# Designing a nanobody against a Burkholderiales DNA-binding protein

The surface this nanobody covers is mostly helical, with a short loop at one edge, and it mixes hydrophobic patches with charged and polar side chains. It belongs to a DNA-binding protein from Burkholderiales, possibly just one domain of it. All structures and outcomes here are computed, and however believable, none has been measured.

Target sequence: MTDDLARELNEQFVQQFGPILSSAELVKALGYSSMAAYRQAITRDTVPVPLFQIRNRRGRFALARDVAIWLSEQRRSATMGGSARSTNDAK

Starting nanobody (VHH): EVQLVESGGGQVETGGSLRLSCQASGSVLDSGEMAWFRQRPGKEREFVATILTGFGITTYGSSVKGRFTISRDNAKSTVYLQMNSLKPEDTAVYYCYAFHDGKKSWGQGTQVTVSS

Predicted complex (target, then binder):
Amino acid sequence: MTDDLARELNEQFVQQFGPILSSAELVKALGYSSMAAYRQAITRDTVPVPLFQIRNRRGRFALARDVAIWLSEQRRSATMGGSARSTNDAK
Amino acid sequence: EVQLVESGGGQVETGGSLRLSCQASGSVLDSGEMAWFRQRPGKEREFVATILTGFGITTYGSSVKGRFTISRDNAKSTVYLQMNSLKPEDTAVYYCYAFHDGKKSWGQGTQVTVSS
């Protein structure tokens, strides 16, 4: 069942953007407030999906499938009572 | 930190409709995810619907697909959950959720009660 959610998301990403997401799409999909915040996450190695470079193209890219899988896991984590939640969970 | 304020809960008869609203602070409607979860009496919190706010991509939990619709109004910084064909088993506290800038935020919840 969890694979179905990731597959559904991946199909929607591929339909709209293709199988590879650019930095602009990654900023939005992964929820960064800005390109600068995303670049800082790259420097800190905290981007939650594998990134790669493409010859003769600027920036970092990720597979739509990997982003879809990660988003799917975030939903499952949120339903499990938040053992990984911050101290602000009571809010 | 994103602050989330839910509204629109209440009591409704089986087969009826309600529209929940979640007003968000900041720029969360530009990137990331907003969602609705619910907690039914005696049950764990469960996923209801999500929208990837930068793209408008939506997905739904199987028990609500076809009956509930998540949408957004960026000008009002608001995400909606239109709930149609309500059933007693939809009775729950509904929570707004946001993931933005690496942080998870939850609203306080709004009660929905569906009577027989």
């Amino acid at each position: 069942m969890t694979d179905d959610l990731a597959r559904e998301l991946n199909e929607q990403f591929v339909q709209q953007f293709g199988p590879i997401l650019s930095s602009a799409e990654l900023v939005k999909a992964l929820g960064y407030s800005s390109m600068a915040a995303y670049r800082q996450a790259i420097t800190r190695d905290t981007v939650p999906v594998p990134l790669f470079q493409i010859r003769n193209r600027r920036g970092r890219f990720a597979l739509a499938r990997d982003v879809a899988i990660w988003l799917s896991e975030q939903r499952r984590s949120a339903t499990m009572g938040g053992s990984a939640r911050s101290t602000n969970d009571a809010k | 930190e994103v602050q989330l304020v839910e509204s629109g809960g209440g009591q409704v008869e089986t087969g009826g409709s309600l529209r929940l609203s979640c007003q968000a602070s900041g720029s969360v409607l530009d990137s990331g995810e907003m969602a609705w979860f619910r907690q039914r009496p005696g049950k764990e919190r469960e996923f209801v619907a999500t929208i990837l706010t930068g793209f408008g991509i939506t997905t739904y939990g199987s028990s609500v697909k076809g009956r509930f619709t998540i949408s957004r109004d960026n000008a009002k910084s608001t995400v909606y959950l239109q709930m149609n064909s309500l059933k007693p088993e939809d009775t729950a506290v509904y929570y707004c959720y946001a993931f933005h800038d690496g942080k998870k935020s939850w609203g306080q919840g709004t009660q929905v009660t569906v009577s027989s």

Residues are numbered sequentially along each chain, not by an antibody scheme. Every change is in the binder, and each mutant is compared with the parent sequence, meaning the best design so far.

## 1. S31Q and F55I

What happens when CDR1 and CDR2 change together? Binder Ser31, in CDR1, rests against target Lys28 and Gly31 and hydrogen-bonds to the Tyr32 backbone. Binder Phe55, in CDR2, lies against target Phe13, Phe17, Glu25, Lys28 and Ala29.

Prediction: The pair is expected to hurt, and the parent stays. No reliable pose emerges, so neither change can be singled out.

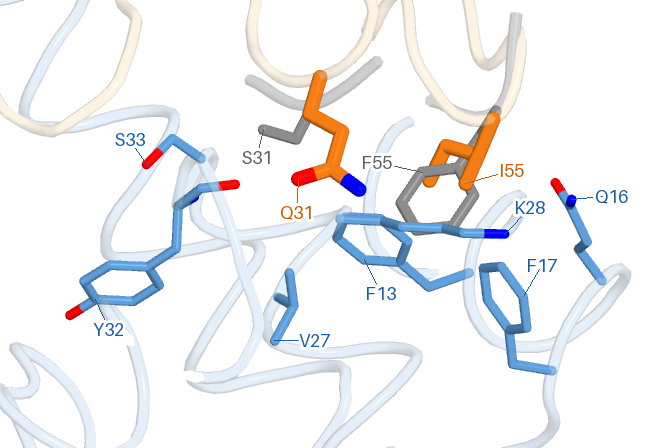
F55I and S31Q near target Phe13, Phe17, Lys28 and Tyr32, with old side chains gray, new ones orange and target residues blue. In every panel, a dashed line is a polar contact in that particular model; the text follows the consensus of the predictions, so the two can differ.

## 2. H100Q

How does glutamine compare with histidine in CDR3? Binder His100 sits against Ser33 in the target's loop.

Prediction: Predicted affinity is much higher, and H100Q joins the parent sequence. Gln100 still touches Ser33, and binder Asp101 now reaches target Tyr32. Binder Ser31 loses its packing, and Gly32 its backbone bond to target Lys28. The flexible amide may let CDR3 settle better, though the contacts hardly explain so large a gain.

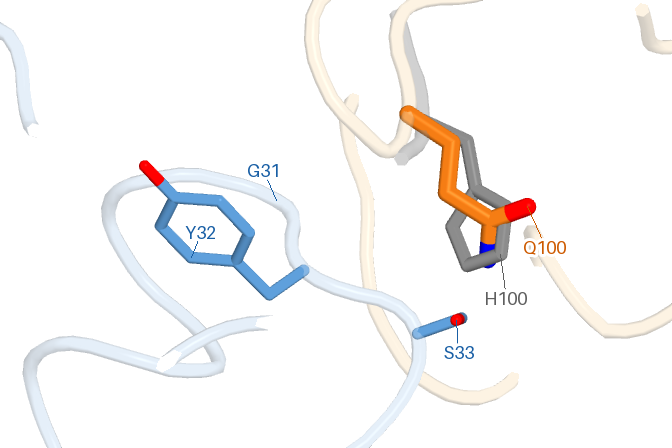
H100Q beside target Gly31, Tyr32 and Ser33.

## 3. G32P and F55L

What do proline in CDR1 and leucine in CDR2 do? Binder Gly32 only grazes target Lys28 and Gly31, while Phe55 covers the patch around target Phe17.

Prediction: This mutant comes out far behind in the prediction and is dropped. Its placement is uncertain. Proline may restrict a backbone that needs glycine's freedom, but it is not tested alone.

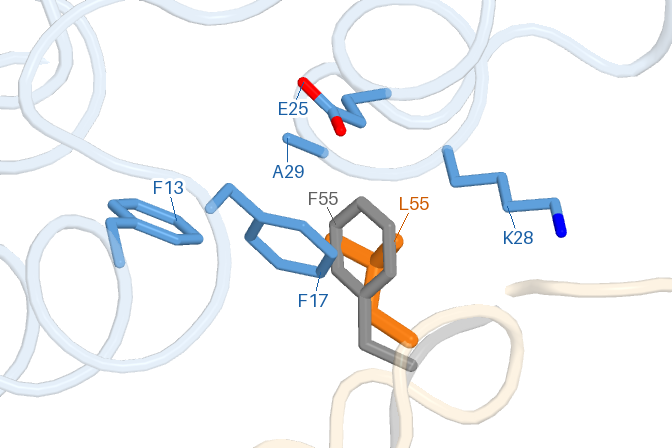
F55L among target Phe13, Phe17, Glu25, Lys28 and Ala29.

## 4. S31Y and F55L

What if the same leucine is paired with tyrosine at 31? Binder Ser31 now hydrogen-bonds to the backbone of target Val27 and Tyr32, and Phe55 sits as before.

Prediction: Predicted affinity is much lower, so the parent stands. The binder finds no dependable position. Tyrosine may be too large for serine's place, although two changes cloud the cause.

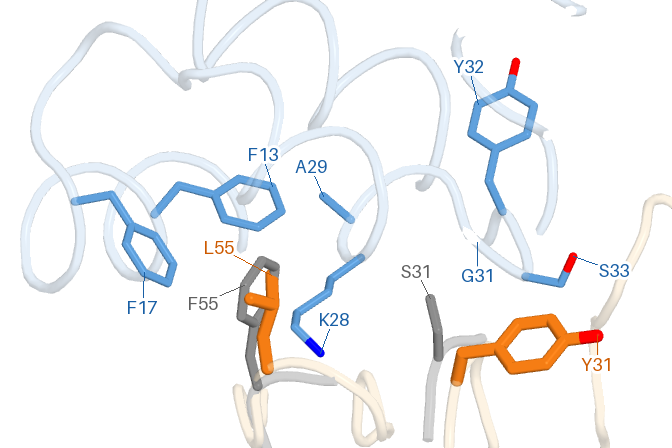
F55L and S31Y near target Phe17, Lys28, Gly31 and Tyr32.

## 5. L52D and F99S

Can small polar residues replace two hydrophobic ones? Binder Leu52, in CDR2, contacts target Phe13 and Leu71, and Phe99, in CDR3, leans on target Trp70.

Prediction: The changes are expected to hurt badly and are discarded. No convincing complex forms. Burying aspartate among nonpolar side chains is a plausible cost, with F99S's share unknown.

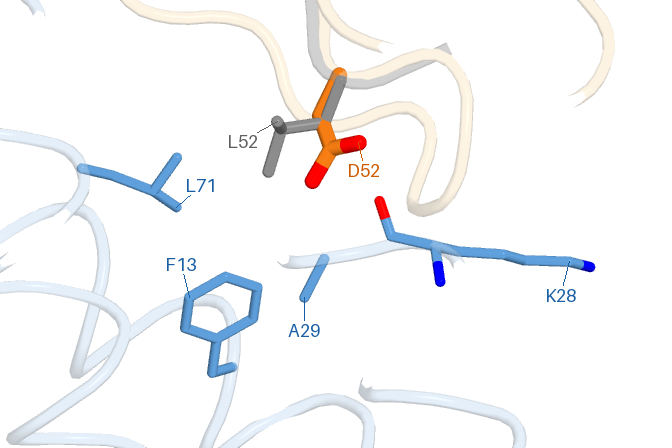
L52D, laid onto the parent's pose, near target Phe13, Ala29 and Leu71.

## 6. E33F

How does a ring fare in place of a charge? Binder Glu33, in CDR1, forms a salt bridge with target Arg75.

Prediction: The mutant comes out behind in the prediction and is not kept. Phe33 meets target Leu71 and Gln74, binder Gly32 regains its backbone bond, and Tyr97 reaches target Ala78. These gains apparently cannot pay for leaving Arg75 without its acidic partner.

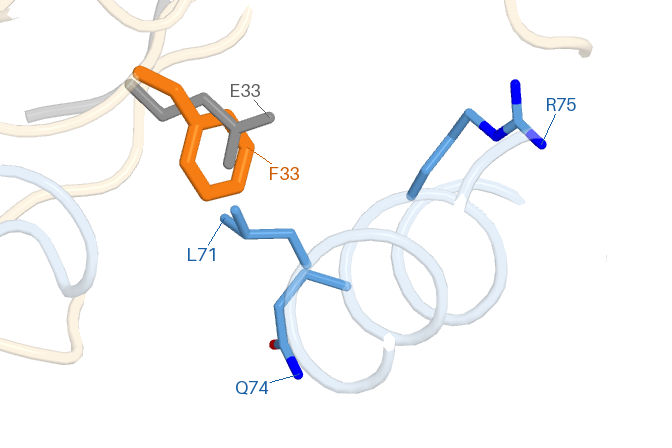
E33F near target Leu71, Gln74 and Arg75.

## 7. G32E and T50W

What do larger side chains do at two small positions? Binder Gly32 skims target Lys28 and Gly31, and Thr50, in CDR2, rests on target Arg75.

Prediction: Predicted affinity is far lower, and the parent remains. There is no trustworthy pose to inspect. Tryptophan could crowd Arg75, or glutamate could strain CDR1.

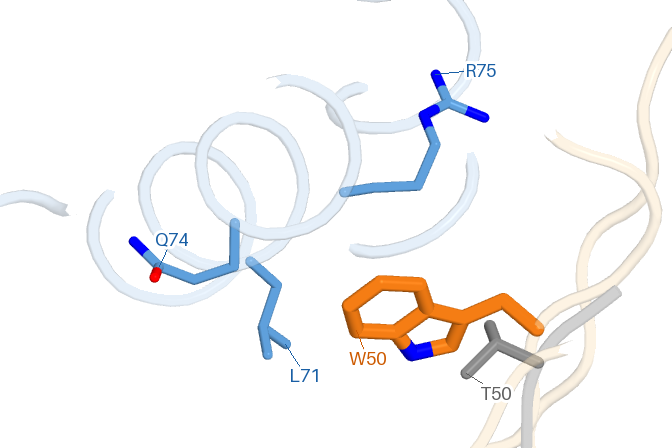
T50W near target Leu71, Gln74 and Arg75.

## 8. E33M

What about flexible, uncharged methionine at 33? It replaces the binder glutamate that pairs with target Arg75.

Prediction: This change is expected to hurt and is left out. Met33 only brushes target Leu71 and Gln74, while binder Thr50 and Thr59 also lose hold of Arg75. As with E33F, removing that arginine's countercharge is the likely cost.

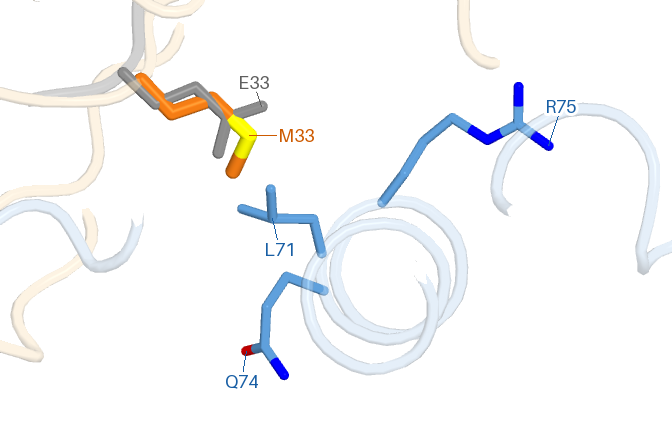
E33M near target Leu71, Gln74 and Arg75.

## 9. T50I and T59H

Can two CDR2 threonines give way to isoleucine and histidine? Binder Thr50 touches target Arg75. Thr59 hydrogen-bonds to it and lies against target Leu5, Glu8 and Leu9.

Prediction: The pair falls far behind in the prediction and is set aside. The docking is unresolved. Perhaps Arg75 dislikes losing two hydroxyl neighbors without gaining an acid.

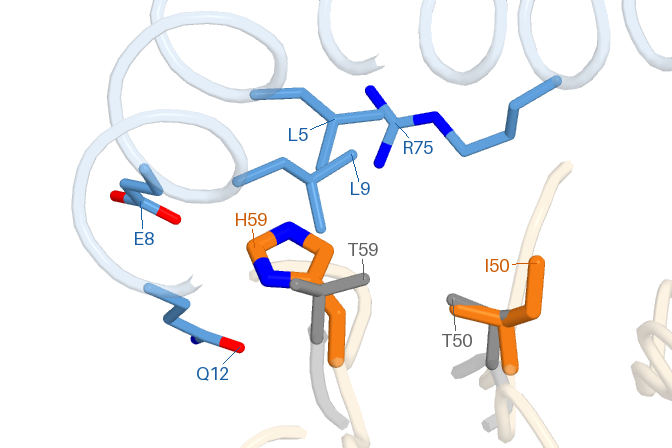
T59H and T50I near target Leu5, Glu8, Leu9 and Arg75.

## 10. L52H

How does a polar ring suit position 52? Binder Leu52 nestles against target Phe13 and Leu71.

Prediction: Predicted affinity is much lower, so leucine stays. His52 keeps Leu71, touches Ala29 and hydrogen-bonds to the target backbone at Lys28 and Ala29, but leaves Phe13. Binder Tyr97 and Lys104 gain contacts, while Lys65 loses a salt bridge to target Glu8. New hydrogen bonds seem a poor trade for hydrophobic fit here.

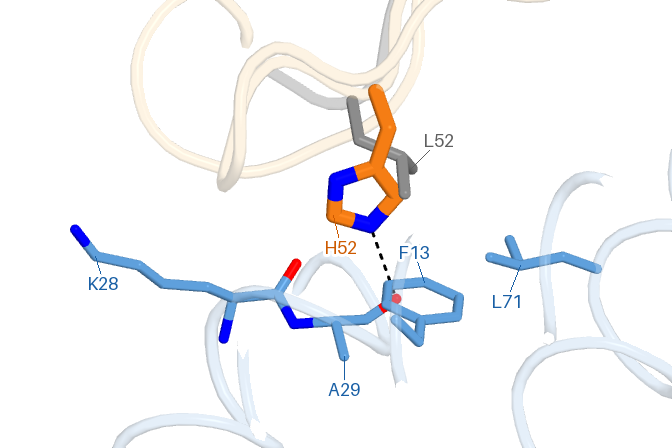
L52H among target Phe13, Lys28, Ala29 and Leu71.

## 11. S31R

What does a long, positive side chain do at 31? Binder Ser31 bonds to the backbone of target Val27 and Tyr32.

Prediction: Arginine is expected to hurt greatly and is rejected. No stable placement is found. Together with the glutamine and tyrosine mutants, this single change suggests that the site needs a small residue.

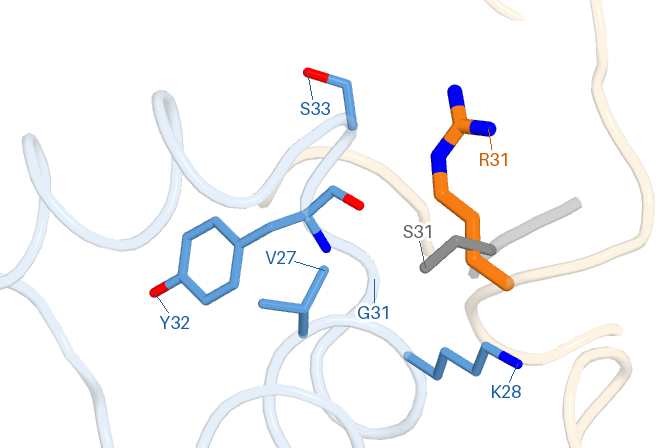
S31R near target Val27, Lys28 and Tyr32.

## 12. T50D and T59L

How do aspartate and leucine fare in place of the threonines? Both binder threonines contact target Arg75, and Thr59 also meets Leu5, Glu8 and Leu9.

Prediction: The mutant comes out ahead in the prediction and becomes the parent sequence. Asp50 forms a salt bridge with Arg75, while Leu59 gives up the hydrogen bond and lies against Glu8 and Leu9. Binder Leu52, Tyr97 and Lys104 reach target Leu9, Ala78 and Ser77, respectively. Charge pairing and nonpolar packing may both contribute.

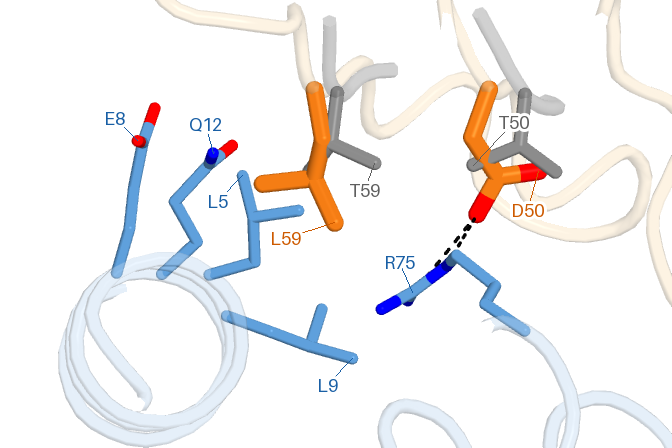
T59L and T50D near target Glu8, Leu9 and Arg75.

## 13. L52S and F55Y

What do two hydroxyl groups do in CDR2? Binder Leu52 now touches target Leu9 and Phe13, and Phe55 still covers the Phe17 patch.

Prediction: Predicted affinity is far lower, and neither change is kept. The pose becomes unreliable. A third polar replacement of Leu52 again suggests a need for hydrophobicity, though tyrosine may share the blame.

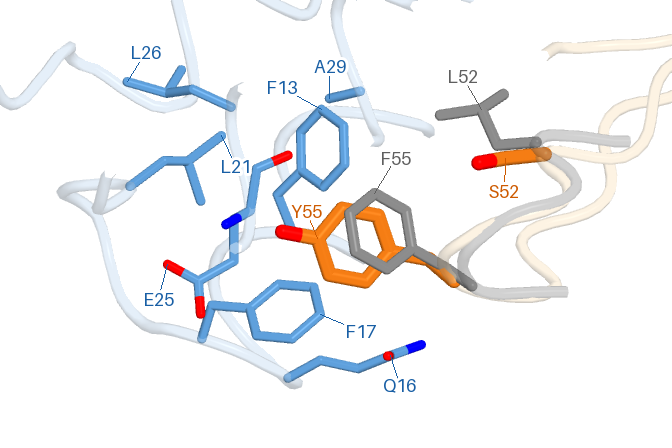
F55Y and L52S, laid onto the parent's pose, near target Phe13, Phe17 and Ala29.

## 14. S27K and G32L

What follows from lengthening two CDR1 residues? Binder Ser27 scarcely meets target Ser33, and Gly32 currently shares a backbone hydrogen bond with target Lys28.

Prediction: The pair is expected to hurt severely, leaving the parent in place. Neither new residue holds a lasting contact, although binder Phe37 gains one with target Arg75. Glycine may be needed for the loop's shape, but the two changes are not separated.

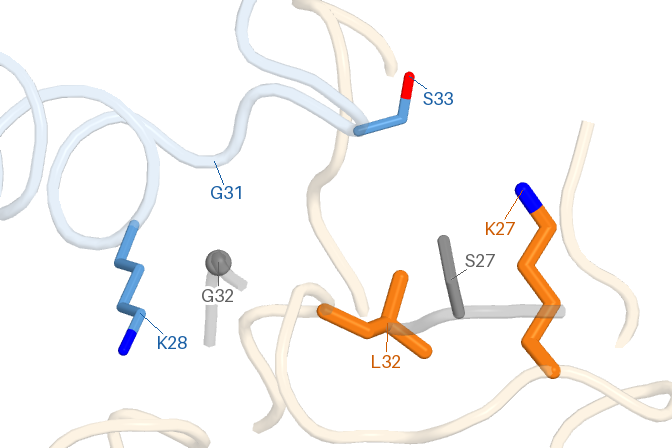
G32L and S27K near target Lys28, Gly31 and Ser33.

## 15. F55L and K104R

How does leucine at 55 fare alongside arginine in CDR3? Binder Phe55 spans the Phe13 and Phe17 patch, and Lys104 hydrogen-bonds to target Ser77.

Prediction: Predicted affinity is higher, and both changes carry forward. Leu55 keeps target Phe17, Lys28 and Ala29. Arg104 bonds to Ser77 and the Gln74 backbone and rests on Ser77 and Ala78, while binder Phe37 and Leu52 each lose a contact. Arginine's extra hydrogen-bond donors may help. Leucine is tolerated here, which casts suspicion on its partners in mutants 3 and 4.

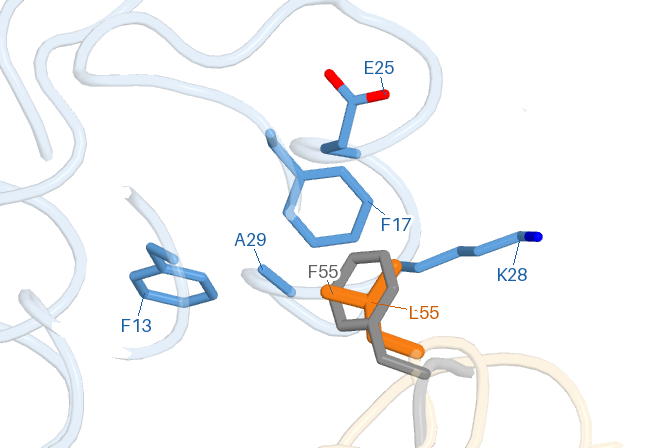
F55L among target Phe13, Phe17, Lys28 and Ala29.

## 16. E33M and F99Q

What does methionine at 33 do in this parent, paired with glutamine at 99? Binder Glu33 now only grazes target Leu71 and Arg75, and Phe99 leans on target Trp70.

Prediction: The mutant comes out ahead in the prediction and is kept. Gln99 touches and hydrogen-bonds to target Gln74, while Met33 merely brushes Leu71. Binder Phe37 and Asp101 regain target Ala78 and Tyr32, and Gly32 loses its backbone bond. With Asp50 serving Arg75, Glu33 is probably dispensable, though neither change can claim the gain alone.

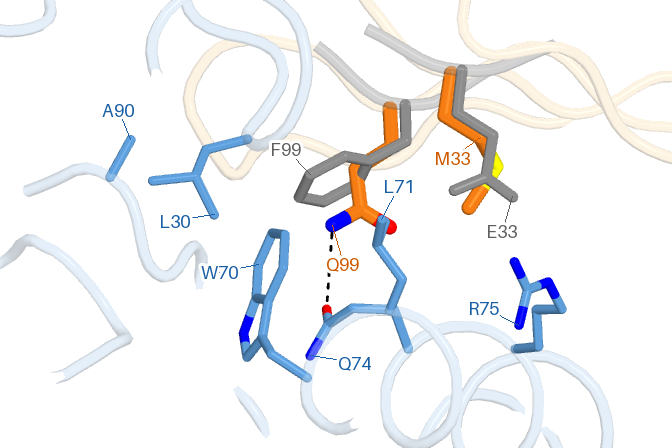
F99Q and E33M near target Trp70, Leu71, Gln74 and Arg75.

## What this target wants from a binder

The best design carries E33M, T50D, F55L, T59L, F99Q, H100Q and K104R. Its modelled interface is confident, and its predicted affinity is much higher than the starting nanobody's.

Final sequence: EVQLVESGGGQVETGGSLRLSCQASGSVLDSGMMAWFRQRPGKEREFVADILTGLGITLYGSSVKGRFTISRDNAKSTVYLQMNSLKPEDTAVYYCYAQQDGKRSWGQGTQVTVSS

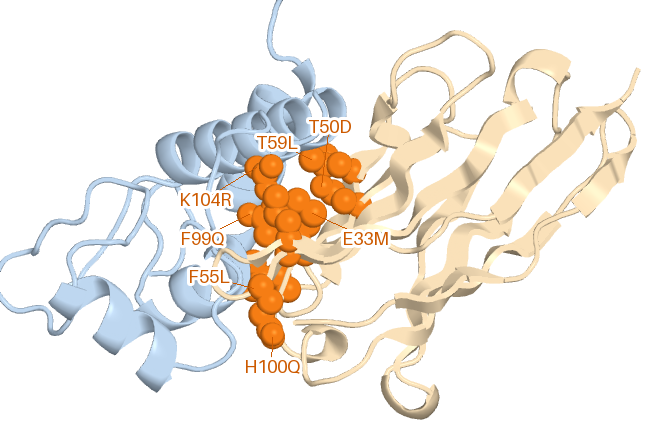
The whole final complex, with the target pale blue, the binder pale orange and the changed side chains as orange spheres.

The predictions favor a hydrophobic CDR2 face: binder Leu52 against target Phe13 and Leu71, leucine or phenylalanine at 55 against Phe17, Ile57 against Phe13, and Leu59 against Leu9. They also favor an acid beside target Arg75, supplied in the end by binder Asp50. Framework Phe37, Phe47 and Trp106 complete the packing, and Lys65 pairs with target Glu8.

In CDR3, the favored residues are polar: binder Gln100 and Asp101 at the target loop around Ser33, and Gln99 and Arg104 bonding near target Gln74 and Ser77. Of the changes kept, only H100Q shows its predicted benefit alone.

The predictions argue against enlarging binder Ser31, making position 52 polar, or leaving target Arg75 without an acidic partner. Replacing binder Gly32 or putting bulk at 50 also looks risky, although that evidence comes only from paired changes.